The target is a Nudix hydrolase domain-containing protein from the Microgenomates group: MNIVLMSGACVVKDNKTLLLQQAKTARHPGKWGPPGGRVKDGESMIDAALREVKEETNLDIKIRGLVQAGIKLHSNGKVSVITLFYSVPLKQNDLKIDKTELSDCKWVDKKQIDQDQFKLRDPLLKKILIKALTQKPAPIDSFEIYP

The starting design is a 67-residue minibinder: SKNMTPAQKKERKKELREAIQAVLEKIDKRAKKYFKSKSKEEKARLKREMKELLMLFVILNIELGAV

Predicted starting complex, target first:
């Protein structure tokens, strides 16, 4: 099966969201995006988002909803299944980026994203980030499986 | 579900992971057909079916994270 699972979170605070710049050794050097990465075997998409935010930023977060799920059909025939959650930071830890993978971080507002002030690692992220800053996410408890 | 023992939680997680895997296999099958198809109508149908499977994938993943 040629599916890659990716999960992350838009971390939202004071009408801004956290963007991370990839280091020059990373897959998309110098490009910006929310925290996230590959889902490990046996890990839920939510647990992966929590882990990736902690690893990349040292932040503990509370997930409050889903910003976007998607399937990306790559031109080389590979498929990515992606979730990006809506979250807020908990005040227990200071922001500290993993400098082995990241070169910078910034809290950015909607206007900065609208004006393309940041080179995003994926152009699809622009609409997703604006959605995270302007729309109420579907709460996680809006989804249920009934027996 | 709040009253589950550790053993019951482990079994429920296993069930959910198996269901998630089955959904991913269905997405993969449709993606393979999508890449091979020359029909705009068939590609649109496959995208719609994959979107429906994605919704189920999300639901199962949220349930897994809640166990």
């Amino acid at each position: 099966m040629n599916i890659v699972l990716m999960s992350g979170a838009c971390v939202v605070k004071d009408n801004k969201t956290l963007l991370l710049q990839q280091a020059k050794t990373a897959r998309h050097p110098g490009k910006w995006g929310p925290p996230g990465g590959r889902v490990k075997d046996g890990e839920s998409m939510i647990d992966a988002a929590l882990r990736e935010v902690k690893e990349e930023t040292n932040l503990d977060i509370k997930i409050r909803g889903l910003v976007q799920a998607g399937i990306k059909l790559h031109s080389n025939g590979k498929v990515s299944v992606i979730t990006l959650f809506y979250s807020v930071p908990l005040k227990q830890n200071d922001l500290k980026i993993d400098k082995t993978e990241l070169s910078d971080c910034k809290w950015v507002d909607k206007k900065q994203i609208d004006q393309d002030q940041f080179k995003l690692r994926d152009p699809l992220l622009k609409k997703i980030l604006i959605k995270a800053l302007t729309q109420k996410p579907a709460p996680i408890d809006s989804f249920e499986i009934y027996p | 579900s709040k009253n589950m023992t550790p053993a019951q939680k482990k079994e429920r997680k296993k069930e959910l992971r198996e269901a998630i895997q089955a959904v991913l296999e269905k997405i993969d099958k449709r993606a393979k057909k999508y890449f091979k198809s020359k029909s705009k109508e068939e590609k649109a149908r496959l995208k719609r079916e994959m979107k429906e499977l994605l919704m189920l994938f999300v639901i199962l993943n949220i349930e897994l994270g809640a166990v």

The site consists largely of nonpolar side chains on the target's strands, including I3, L5, I71, L73, V79 and V81. It extends to a helix carrying M45 and I46, and to F143, E144 and I145 near the target's C-terminus. The binder lays two helices across this surface.

All structures and effects here come from computer prediction, and none is measured. Each mutant is made from and compared with the working design, the best one so far.

## Mutant 1

What does R12K/A31V, a pair of swaps in the binder's first helix, do to the starting design?

Result: Computed binding goes down sharply. K12 loses the arginine's glancing contact with target I145. V31 rests against target L73 and V79, which alanine only grazes, but binder F35 loses target V79 and binder M50 loses target L73. The branched valine may crowd its neighbors, although neither swap is tested alone.

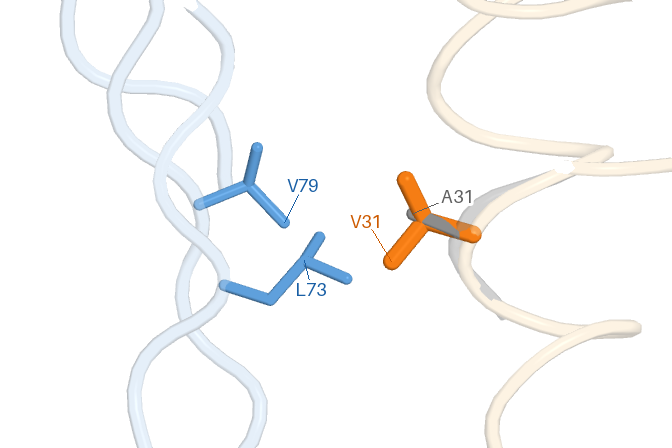
A31V beside target L73 and V79, with the old side chain gray, the new one orange and target residues blue. In every panel, a dashed line is a polar contact in that particular model; the text follows the consensus of the predictions, so the two can differ.

## Mutant 2

How does E18A, which removes a charge from the first helix, fare?

Result: It is predicted to be neutral and is not kept. Neither side chain holds a contact with the target, which probably explains the indifference.

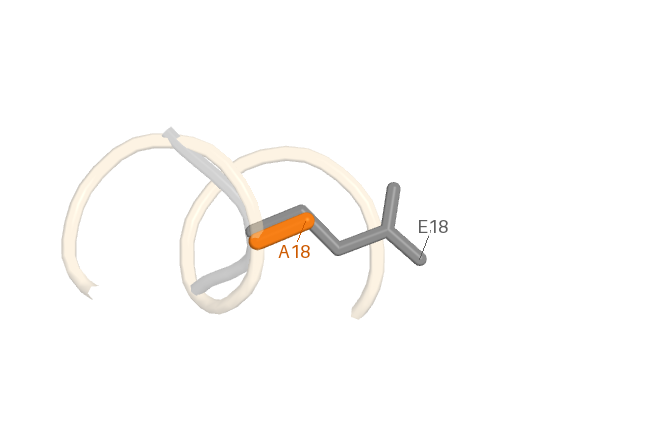
E18A, with no target residue near enough to draw.

## Mutant 3

What follows from M50Y in the binder's second helix?

Result: The mutant is predicted to bind far more weakly. Methionine lies against target L73, whereas the tyrosine mutant cannot be placed reliably on the target. A rigid ring with a polar tip may fit poorly, but there are no dependable contacts to confirm this.

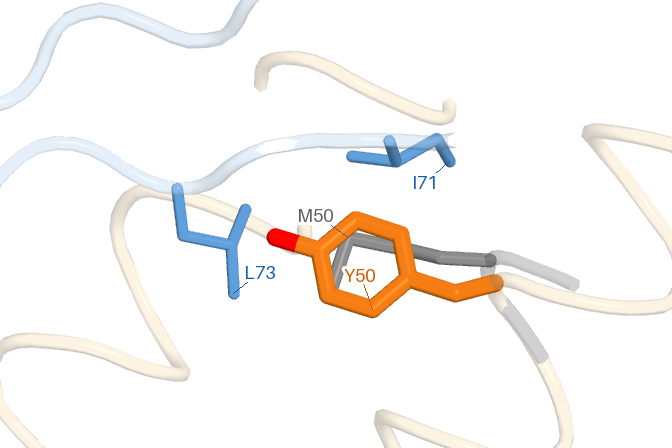
M50Y with target I71 and L73.

## Mutant 4

And M50F, which offers a ring without the hydroxyl?

Result: Computed binding goes down. F50 keeps the contact with target L73 and adds I71, while binder F35 trades target V79 for H74. The ring may disturb packing that flexible methionine accommodates, so touching more of the target need not help.

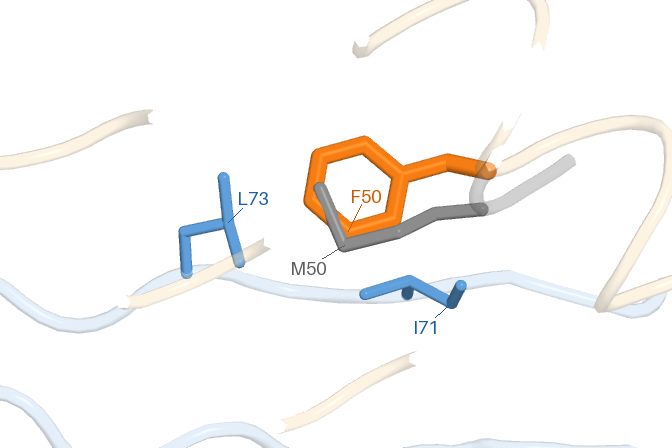
M50F with target I71 and L73.

## Mutant 5

What happens when F57H exchanges one ring for another in the second helix?

Result: The swap is expected to hurt. Phenylalanine spans target L5, M45 and V81, while histidine retains only M45. A smaller, more polar ring probably suits this greasy patch less well, even though binder I62 gains target I46.

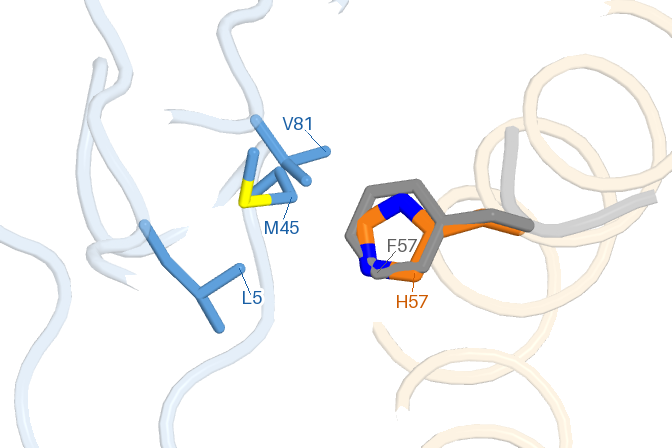
F57H with target L5, M45 and V81.

## Mutant 6

How does F35Y/E63K, one swap in each helix, compare with the working design?

Result: It is predicted to bind more weakly. Y35 hydrogen-bonds to the backbone of target H74 and K78 and stays on G77, but gives up L73 and V79. K63 replaces a like-charge pairing with target E144 by a salt bridge, while losing target I145. Binder D28 also gains a hydrogen bond to the backbone of target N2. The new polar bonds may not repay the lost nonpolar packing, though the two swaps cannot be judged separately.

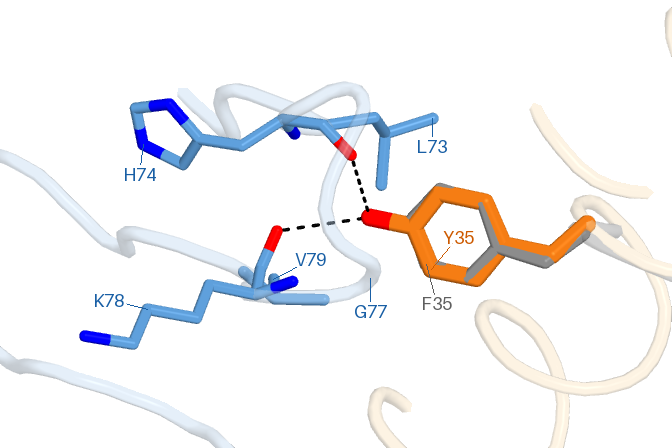
F35Y with target L73, H74, G77, K78 and V79.

## Mutant 7

What is the effect of E42T/G65A, at opposite ends of the second helix?

Result: Computed binding goes up, and both swaps enter the working design. Position 42 has no lasting target contact before or after. G65 only brushes target S44, whereas A65 settles against target I46, as does binder I62. Binder F35 loses target V79. Alanine adds a methyl group and favors a helix more than glycine does, which could explain the gain, but no mutant isolates it.

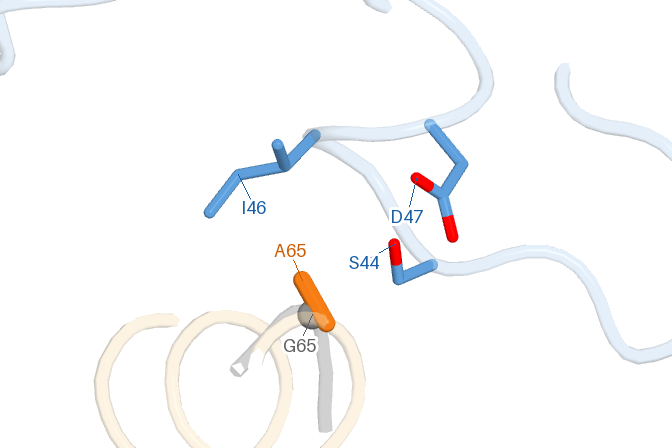
G65A with target S44, I46 and D47.

## Mutant 8

What comes of D28Y/L54T, which enlarges a side chain in the first helix and shortens one in the second?

Result: The pair is predicted to be strongly deleterious. Y28 keeps target M1 and I3 and adds N2 and V79. T54 holds target A69 but loses leucine's contacts with G70 and I71. Among other shifts, binder I27 leaves target I3 and binder F35 moves from target G77 to S75. Poorer coverage of the strand, crowding by tyrosine, or both could be responsible.

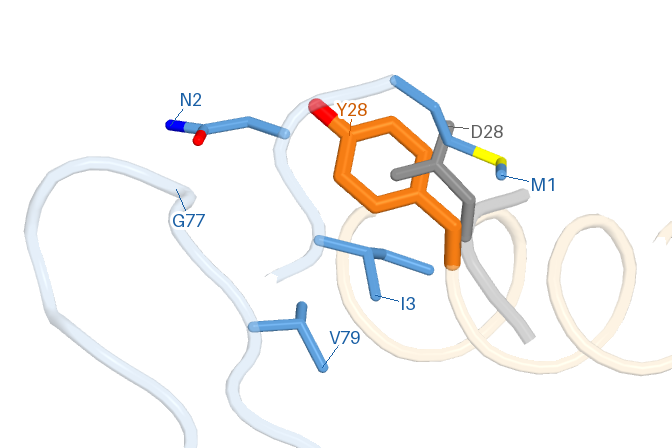
D28Y with target M1, N2, I3, G77 and V79.

## Mutant 9

How does the second helix take M50T, with its short, branched side chain?

Result: The swap is expected to hurt. Threonine loses target L73 and merely skims I71. Binder I27 and F35 also lose target I3 and G77, respectively. Together with the aromatic swaps, this suggests that position 50 needs both reach and flexibility.

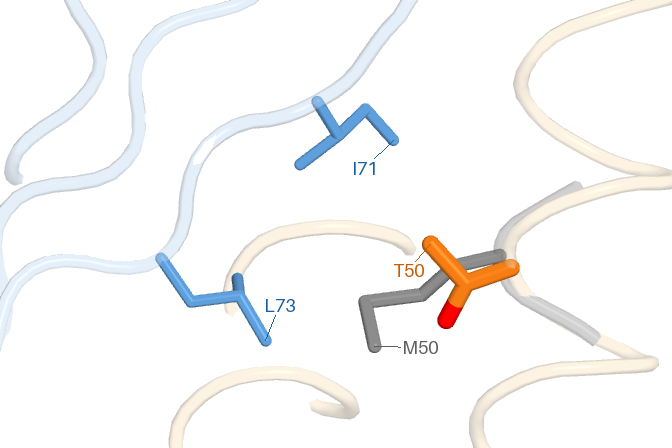
M50T with target I71 and L73.

## Mutant 10

What if D28L/N61M makes one polar residue in each helix nonpolar?

Result: Computed binding goes down steeply. L28 keeps target I3 but loses M1. M61 lies against target S44 and M45, without asparagine's hydrogen bond to the M45 backbone. Packing is also lost between binder R17 and target G42, and between binder I62 and target I46. The missing hydrogen bond is a plausible cause, but D28L may share the blame.

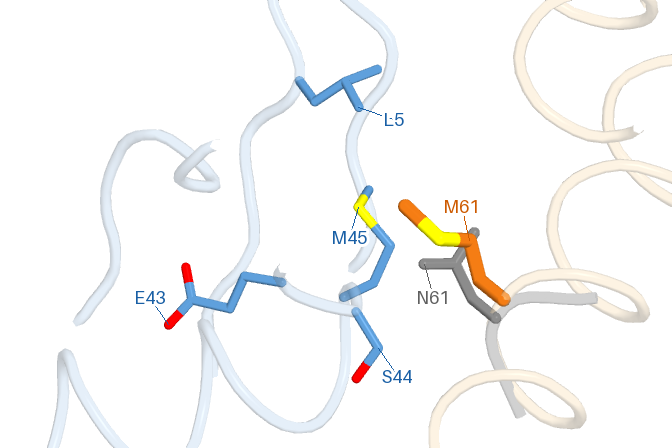
N61M with target L5, E43, S44 and M45.

## Mutant 11

What does N61F do on its own in the second helix?

Result: The mutant is predicted to bind much more weakly. It yields no trustworthy bound arrangement, so its contacts cannot be read. Like methionine, phenylalanine lacks the amide that bonds to the backbone of target M45, which suggests that a small polar group matters here.

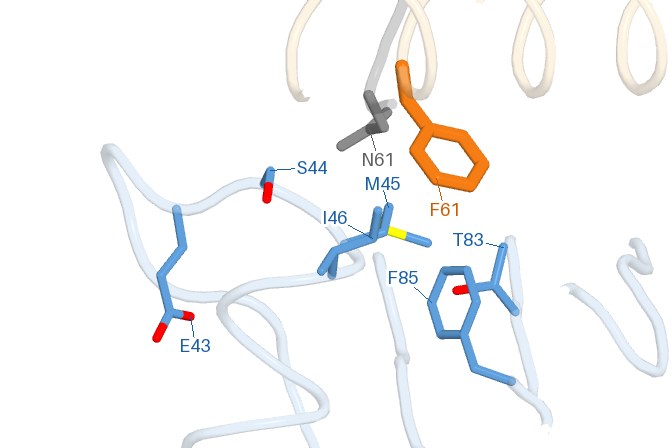
N61F with target E43, S44, M45, I46, T83 and F85.

## Mutant 12

How does L24E/E25Q, at adjacent positions in the first helix, turn out?

Result: It is expected to hurt badly. E24 still reaches target M1 and L5 but loses leucine's contact with I3. Position 25 only grazes target M1 either way, and binder E63 gains target I145. A charge beside nonpolar side chains is probably costly, although E25Q may also contribute.

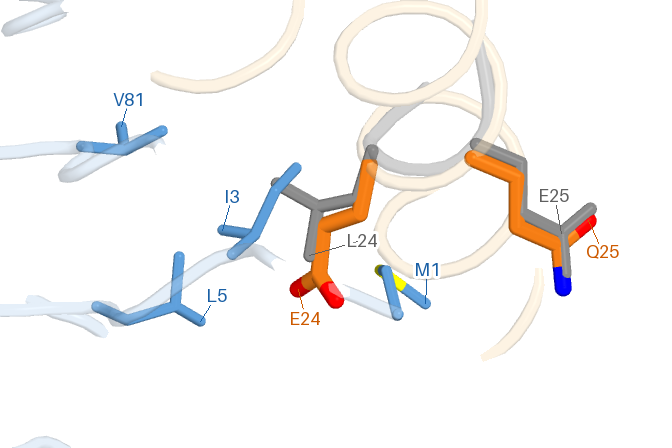
L24E/E25Q with target M1, I3, L5 and V81.

## Mutant 13

What happens when M55K adds a positive charge to the second helix?

Result: The mutant is predicted to bind more tightly and becomes the working design. Methionine has no stable target contact, but lysine leans on target F143, as its long chain can against an aromatic ring. Binder K47 now meets target I145 and hydrogen-bonds to the backbone of target P147. Binder F35 regains target V79, while binder I59 leaves target F143 and I145. The benefit may come from this wider rearrangement around the target's C-terminus.

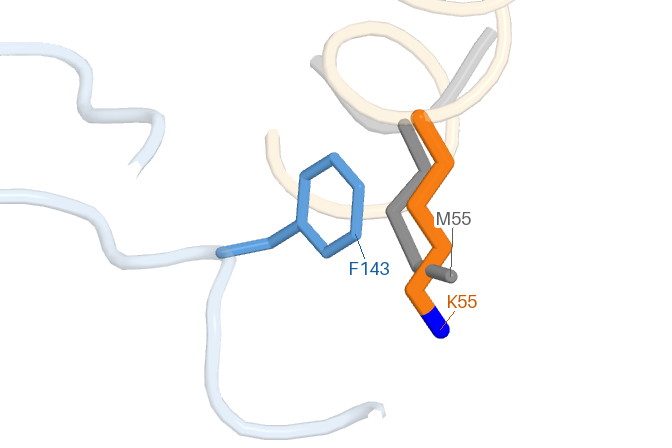
M55K with target F143.

## Mutant 14

What does L54A, next door in the second helix, do?

Result: Computed binding goes down by a large margin. Leucine covers target A69, G70, I71 and F143, while alanine reaches only I71. Binder K51 loses its salt bridge with target E144, and binder R17 and F35 lose packing against target G42 and V79, respectively. Leucine appears to anchor the helix, in keeping with the earlier mutant containing L54T.

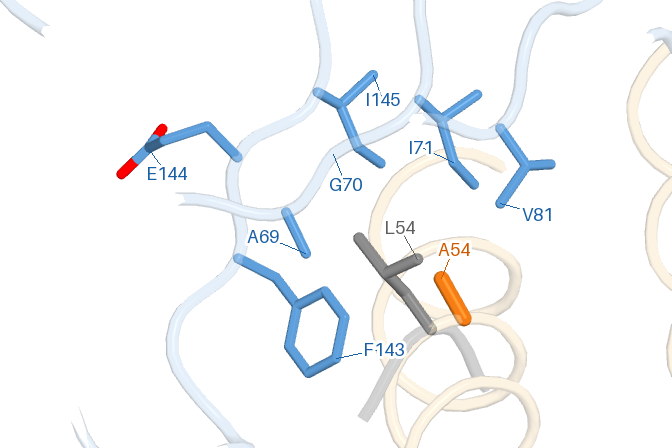
L54A with target residues including A69, G70, I71 and F143.

## Mutant 15

How does E41G, early in the second helix, affect the design?

Result: Computed binding is about unchanged, and the swap is not carried forward. Neither residue steadily engages the target, and any flexibility added by glycine seems to be tolerated.

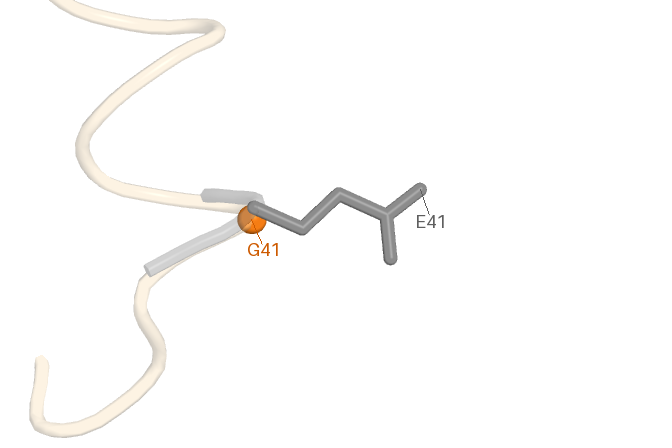
E41G, with no target residue near enough to draw.

## Mutant 16

What follows when L24A trims a side chain in the first helix?

Result: The swap is predicted to be deleterious. Alanine keeps target M1 but loses I3 and L5. Binder F35 shifts from target V79 to H74, and binder K47 loses its hydrogen bond to target P147. With the mutant containing L24E, this suggests that both size and nonpolar character count here.

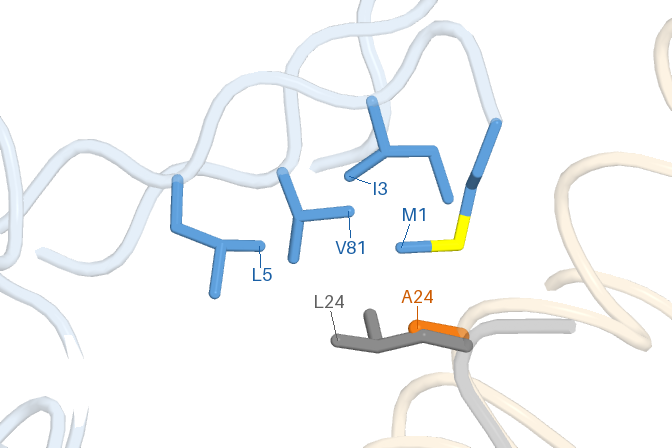
L24A with target M1, I3, L5 and V81.

## What this target wants

The best design carries E42T/M55K/G65A and is predicted to bind far more tightly than the starting design, with a confidently modelled interface: SKNMTPAQKKERKKELREAIQAVLEKIDKRAKKYFKSKSKETKARLKREMKELLKLFVILNIELAAV

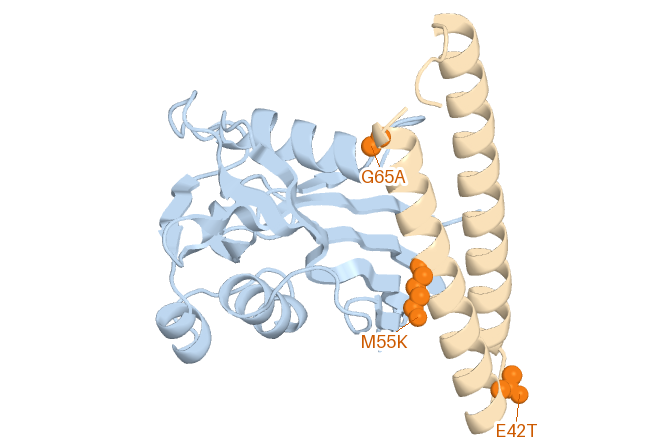
The final complex, with the target pale blue, the binder pale orange and side chains that differ from the start as orange spheres.

The predictions favor substantial nonpolar side chains over the target's strands: binder L24 on target I3 and L5, binder L54 on target A69 to I71 and F143, and binder F57 on target V81 and nearby M45. At binder position 50, flexible methionine suits target L73 better than either ring or threonine. Binder Y34 and F35 also cover L73, though neither is tested alone.

Beside the target's helix, the favored design keeps binder N61 for its hydrogen bond to the backbone of target M45, and sets a small alanine at position 65 against target I46. At the target's C-terminus, the predictions favor lysine at binder position 55, with binder K47 and K51 supplying packing and polar bonds.

They argue against shrinking binder L24 or L54, putting histidine at 57, or replacing N61 with a large nonpolar residue. Paired swaps also cast doubt, less directly, on a charge at 24 and on added bulk at 28 or 31. Binder positions 18 and 41, which make no lasting contact, tolerate the swaps tried but gain nothing from them.